# Nanobody substitutions against NADH-quinone oxidoreductase subunit C

The surface covered by the binder spanned β-strands, loops and an adjoining helical stretch of bacterial NADH-quinone oxidoreductase subunit C, mixing aliphatic and aromatic side chains with charged ones. All structures and effects described here came from computation, and none was measured experimentally.

Target sequence: MDGEAILGALQARFGGALAETHAHRGDHTALVERGALLDVLRHCRDDGALGFDMLADLTAVDYSKFPGREDGPRFEVVYHLLSVPHNHRLRVKVRVSEDDPVVPTASGLWPIADWFEREVWDMFGLRFAGHPNPKRLLLYEEFVGHPLRKDYPINRRQPLIGPKI

Starting nanobody (VHH): QVKLQESGGGLVQPGGSLRLSCASSVPNVRILRAGWYRQAPGKQRELVAGIISSGRTPYADSVKGRFTISRDDAKNTVFLQMNSLTTEDTAVYYCNALLTVGRKFGEYWGQGTQVTVSS

A model of the two together, with the target as the first chain:
Amino acid sequence: MDGEAILGALQARFGGALAETHAHRGDHTALVERGALLDVLRHCRDDGALGFDMLADLTAVDYSKFPGREDGPRFEVVYHLLSVPHNHRLRVKVRVSEDDPVVPTASGLWPIADWFEREVWDMFGLRFAGHPNPKRLLLYEEFVGHPLRKDYPINRRQPLIGPKI
Amino acid sequence: QVKLQESGGGLVQPGGSLRLSCASSVPNVRILRAGWYRQAPGKQRELVAGIISSGRTPYADSVKGRFTISRDDAKNTVFLQMNSLTTEDTAVYYCNALLTVGRKFGEYWGQGTQVTVSS
Repeated sequence: MDGEAILGALQARFGGALAETHAHRGDHTALVERGALLDVLRHCRDDGALGFDMLADLTAVDYSKFPGREDGPRFEVVYHLLSVPHNHRLRVKVRVSEDDPVVPTASGLWPIADWFEREVWDMFGLRFAGHPNPKRLLLYEEFVGHPLRKDYPINRRQPLIGPKI
Repeated sequence: QVKLQESGGGLVQPGGSLRLSCASSVPNVRILRAGWYRQAPGKQRELVAGIISSGRTPYADSVKGRFTISRDDAKNTVFLQMNSLTTEDTAVYYCNALLTVGRKFGEYWGQGTQVTVSS
């Protein structure tokens, strides 16, 4: 499908949950409400005409560093989706406030997302909640008694990596 | 047809180093994402290190500080420098890449290269 057809299909199915769509020089983007994010992503992956089998990248933007955007939600998470069988691409975005910096995990849809999400958490403090993939969820949740999970990253950075040794 | 070829595996003593290479058979590819995975006997394949077009390099916790992934776009090659190896690093290592060739993209896997850490 071309990018306009992809956006049209998402608009028809998710309507009010798509806050915005846009296209710039062949880069088609859907901005999605957080509450619908996982449903939109799952449909992108599972729909036969969309067939987004690859998550190429998962990034975040901190708008507090951008003039003219300080009044909106501080963070934006960007999902770069590719379909190998259809040779098409899509960006899906969700905006996240500093006050509630939680996004549902995509690691149950694309296992590679667990790695991207951990980097986004390290860089921005955005948490990715809920893991349909038990192995990746167990890595995070089985560390519940782990000091890094509970309070602060100090044990992750200090005792094991100890810079003076 | 695009193929990925790993090299640089072998037998090494604990504490030693190896450098794995993964090369594309076709020139003029663009790497959207590449990575190294490993599979030890009786275990599931796991991501070891990734490199993304933005330059970000996620690592498994078990290899952080010991392994470094890098790429040479002119040679269409991805490297994994492995230092301070332990017997727990023994596995078959696989290269994976999401590439663009012209206007088409595809996911490709190498055949794997054995790394054995043993005294």

Numbering is sequential along each chain and follows no antibody scheme. Each step modified the current lead, initially the starting nanobody, and was compared with it.

## Step 1: L98V

L98V in CDR3 was predicted to leave binding about unchanged. Leucine had rested against target M54, A56 and L82, while the shorter valine reached only M54 in a shifted pose. A smaller hydrophobic residue seemed tolerable, but the lead kept L98.

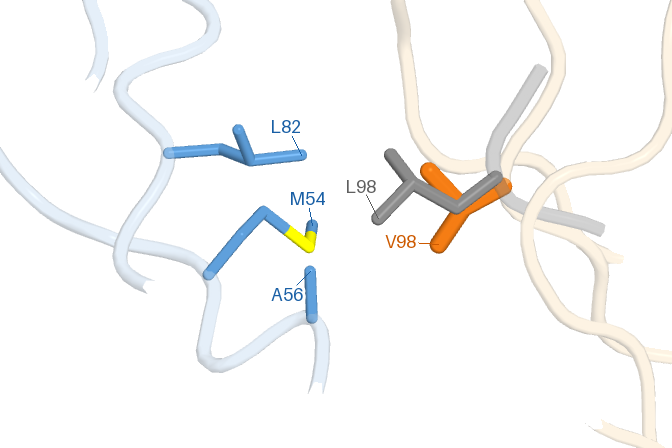
L98V with target M54, A56 and L82, showing the old side chain in gray, the new one in orange and target residues in blue. These views use one predicted model apiece and draw its polar contacts as dashes; the text counts only contacts that most of the models share.

## Step 2: L32Y

The CDR1 substitution L32Y was predicted to impair binding. Leucine had only grazed target L82, and the tyrosine variant could not be placed reliably, leaving no contacts to explain the result. L32 stayed.

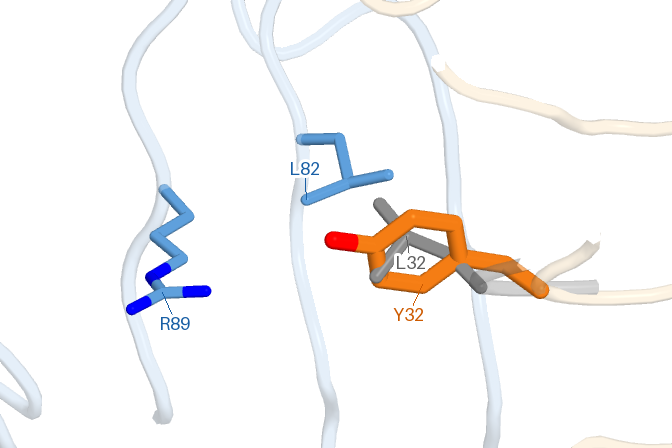
L32Y beside target L82 and R89.

## Step 3: R103D

With R103D in CDR3, binding was predicted to improve. Arginine had made marginal contact with target N87; after a shift in pose, aspartate hydrogen-bonded to N87 through its backbone, while binder L98 lost touch with target M54. Since the new bond used the main chain, the charge reversal may have helped indirectly by repositioning the loop. This became the current lead.

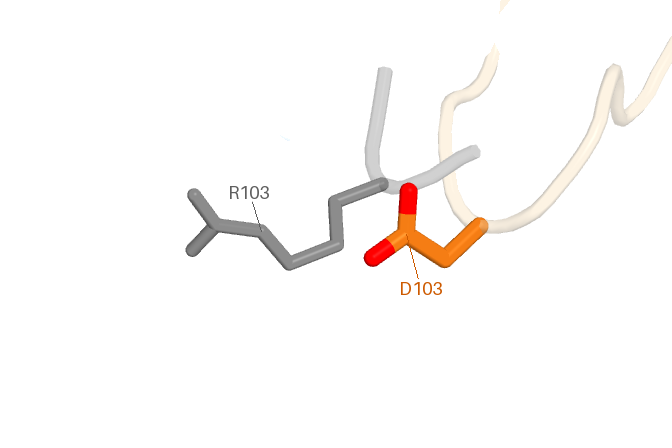
R103D, with no target residue near enough to be drawn.

## Step 4: R33F and D103G

Together, R33F in CDR1 and D103G in CDR3 were predicted to impair binding severely. R33 had hydrogen-bonded to the backbone of target L55 and leaned on I112, and D103 had bonded to target N87. Phenylalanine lacks a side-chain donor and glycine can loosen a loop, but no dependable complex emerged, and the two effects could not be separated. Both were discarded.

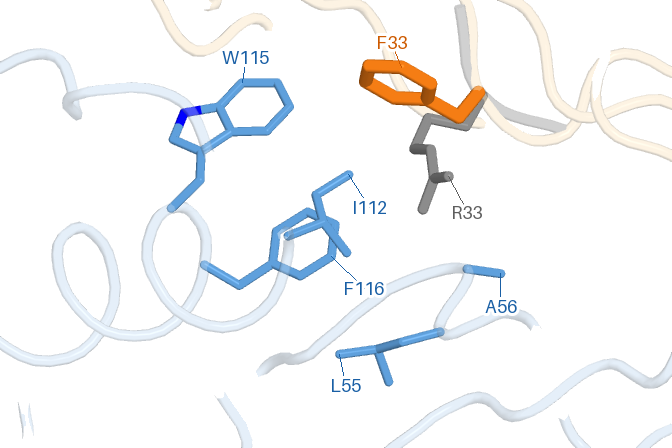
R33F overlaid on the earlier pose, with target L55, I112 and F116.

## Step 5: L98E

A large predicted impairment of binding followed L98E in CDR3. Leucine had nestled against target A56 and L82, whereas the variant found no reliable placement. Given that valine had been tolerated, the likely problem was a charge on this nonpolar patch. L98 was retained.

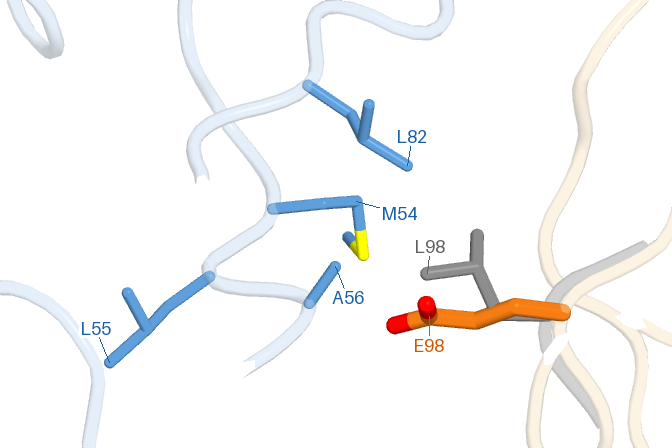
L98E overlaid on the earlier pose, with target M54, A56 and L82.

## Step 6: R33P

R33P in CDR1 was predicted to impair binding sharply, and the variant's position on the target was uncertain. Proline cannot donate arginine's hydrogen bond to the target L55 backbone, offers less reach toward I112, and may also have distorted the loop. The lead kept R33.

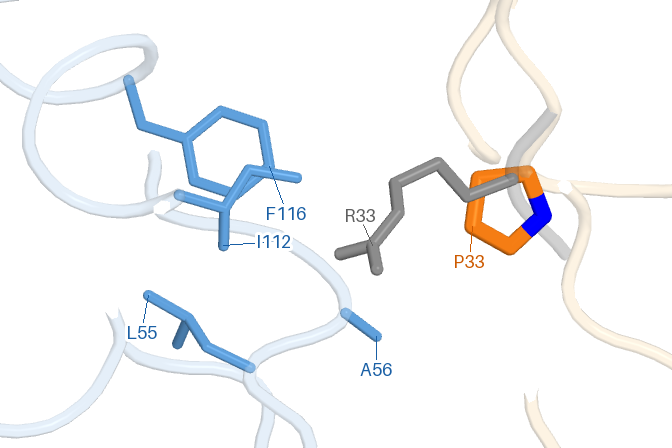
R33P overlaid on the earlier pose, with target L55 and I112.

## Step 7: G50P and I52Y

The CDR2 pair G50P and I52Y was predicted to impair binding greatly. G50 had brushed target W115, and I52 had lain against D57 and F116. No credible pose remained. Proline's rigidity or tyrosine's bulk could have been responsible, and neither was carried forward.

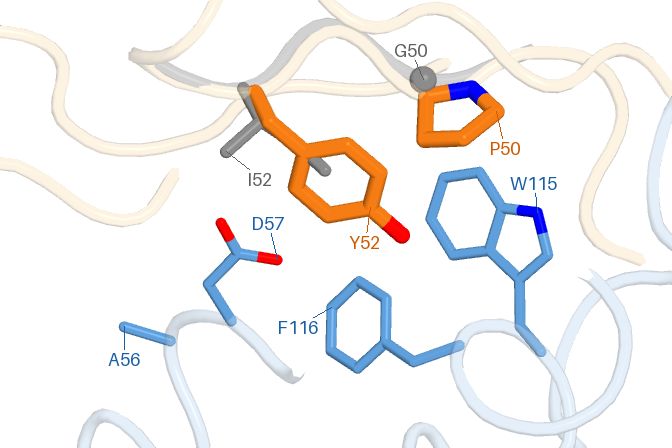
G50P and I52Y overlaid on the earlier pose, with target D57, W115 and F116.

## Step 8: G50R and I52P

For G50R with I52P, both in CDR2, the prediction was a severe impairment of binding, without a trustworthy pose. Arginine may have crowded the space by target W115, or proline may have disturbed the backbone facing D57 and F116. The lead was unchanged.

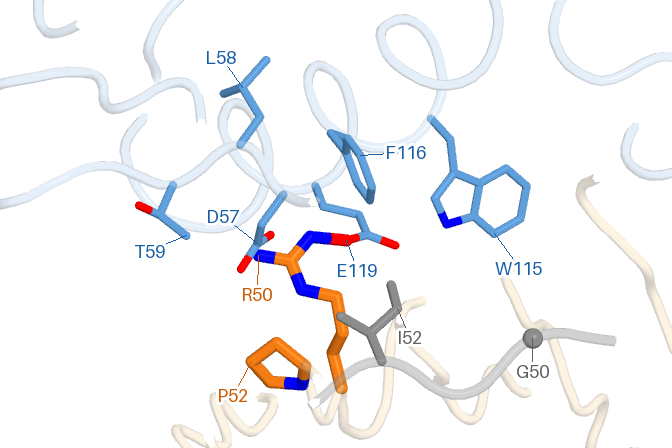
G50R and I52P near target D57, W115, F116 and E119.

## Step 9: R56I

Binding was predicted to be heavily impaired by R56I in CDR2. Arginine had formed salt bridges with target D57 and E119, and the isoleucine variant had no well-defined placement. A short nonpolar side chain probably left these acids without a partner. R56 stayed.

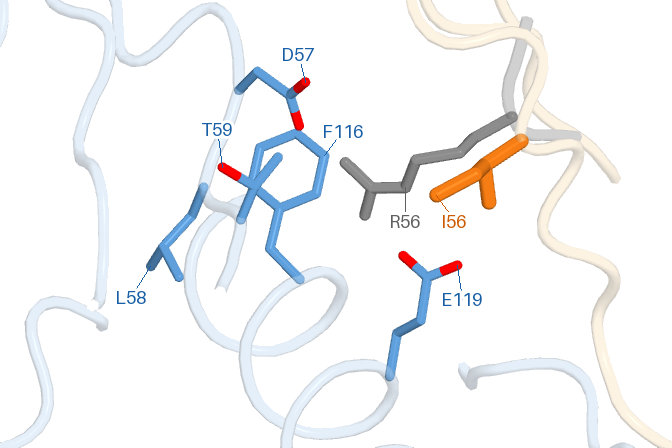
R56I overlaid on the earlier pose, with target D57 and E119.

## Step 10: F105L

F105L in CDR3 was predicted to impair binding substantially. The phenylalanine had spread across target L82, N87, H88 and R89, with its backbone hydrogen-bonded to N87. The leucine variant could not be positioned with confidence, suggesting that hydrophobicity alone did not replace the broad, flat ring. It was dropped.

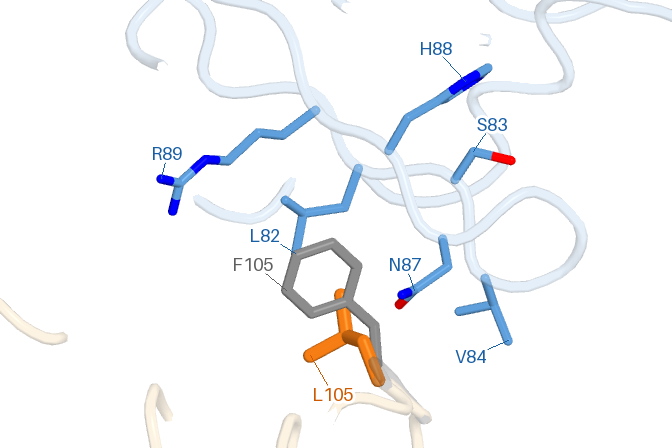
F105L overlaid on the earlier pose, with target L82, N87, H88 and R89.

## Step 11: I52V and P58N

Combining I52V and P58N in CDR2 was predicted to improve binding greatly. Valine kept isoleucine's contacts with target D57 and F116, and asparagine kept proline's with W115. The pose shifted, and binder L98 regained target M54. A smaller side chain at 52 or a freer backbone at 58 may have allowed closer seating, but neither could be credited alone. Both entered the current lead.

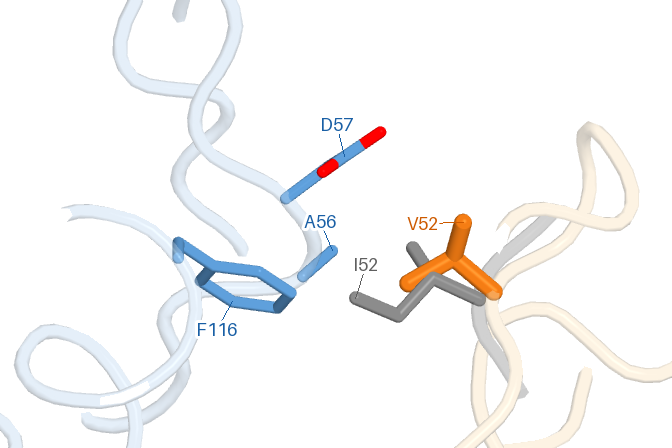
I52V with the old binder overlaid on the new pose, beside target A56, D57 and F116.

## Step 12: R33D

R33D in CDR1 was predicted to impair binding drastically, and no reliable complex was obtained. Aspartate is too short to mimic arginine's contact with target I112 and cannot donate to the L55 backbone. As with phenylalanine and proline, loss of a long hydrogen-bond donor was a plausible cause. R33 remained.

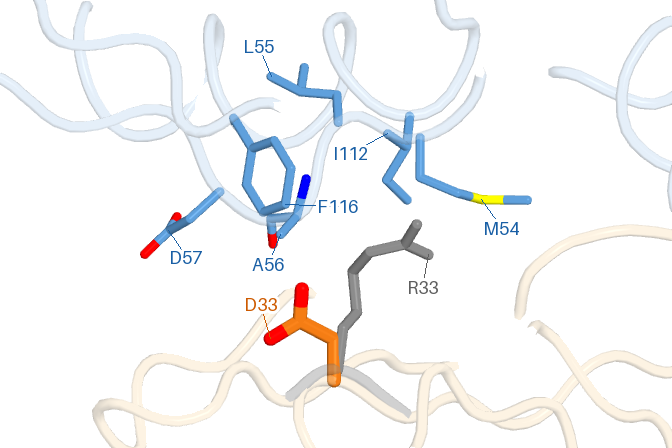
R33D overlaid on the earlier pose, with target L55, D57 and I112.

## Step 13: L32W

Introducing L32W in CDR1 was predicted to improve binding. Where leucine had scarcely reached target L82, tryptophan lay against both L82 and R89. The pose shifted, and binder framework residue D61 lost its salt bridge with target R118. The broad indole probably compensated, although tyrosine's result on an earlier lead suggested that not every aromatic ring would serve. W32 joined the current lead.

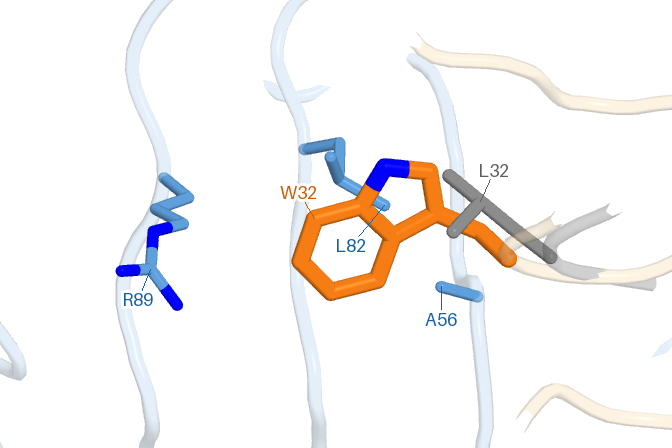
L32W with target A56, L82 and R89.

## Step 14: F105T

The CDR3 substitution F105T brought a large predicted impairment of binding. In a shifted pose, threonine touched target L82 and hydrogen-bonded to N87, but lacked phenylalanine's packing against V84, N87, H88 and R89. Like leucine, it apparently could not stand in for the ring. F105 was kept.

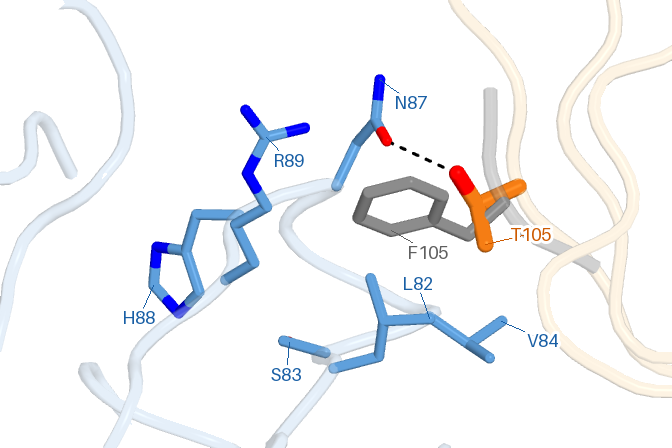
F105T with target L82, V84, N87, H88 and R89.

## Step 15: N58A

N58A in CDR2 was predicted to impair binding strongly. The pose moved, yet alanine still met target W115 as asparagine had, so the contacts did not explain the loss. The lead retained N58.

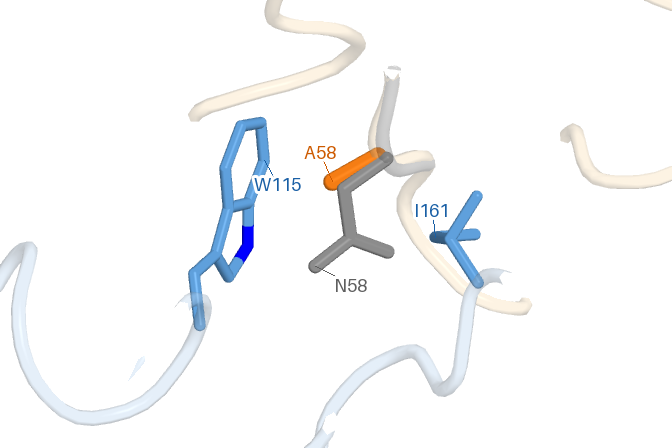
N58A with the old binder overlaid on the new pose, beside target W115 and I161.

## The final design

The best design was the lead from step 13, carrying L32W, I52V, P58N and R103D. Its interface was modelled with confidence, and it was predicted to bind far better than the starting nanobody.

Final sequence: QVKLQESGGGLVQPGGSLRLSCASSVPNVRIWRAGWYRQAPGKQRELVAGIVSSGRTNYADSVKGRFTISRDDAKNTVFLQMNSLTTEDTAVYYCNALLTVGDKFGEYWGQGTQVTVSS

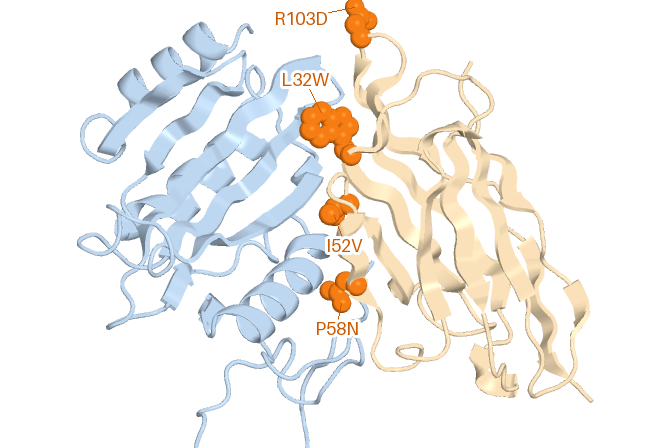
The final complex, with the target in pale blue, the binder in pale orange and side chains that differ from the start as orange spheres.

## What this target wants

The predictions favored binder arginines at 33, donating to the target L55 backbone, and at 56, pairing with target D57 and E119. Around target L82 and R89, they favored phenylalanine at binder position 105 and tryptophan at 32, with aspartate at 103 placing its backbone by target N87. Binder position 98 suited an aliphatic residue, leucine or valine, on the target's M54, A56 and L82 patch. Against target F116 and W115, binder V52 and N58 were favored as a pair.

The predictions argued against replacing either arginine, shrinking F105, or placing glutamate at 98, tyrosine at 32 or alanine at 58. Proline and bulky residues at 50 and 52 were also disfavored, though they were tested only in pairs.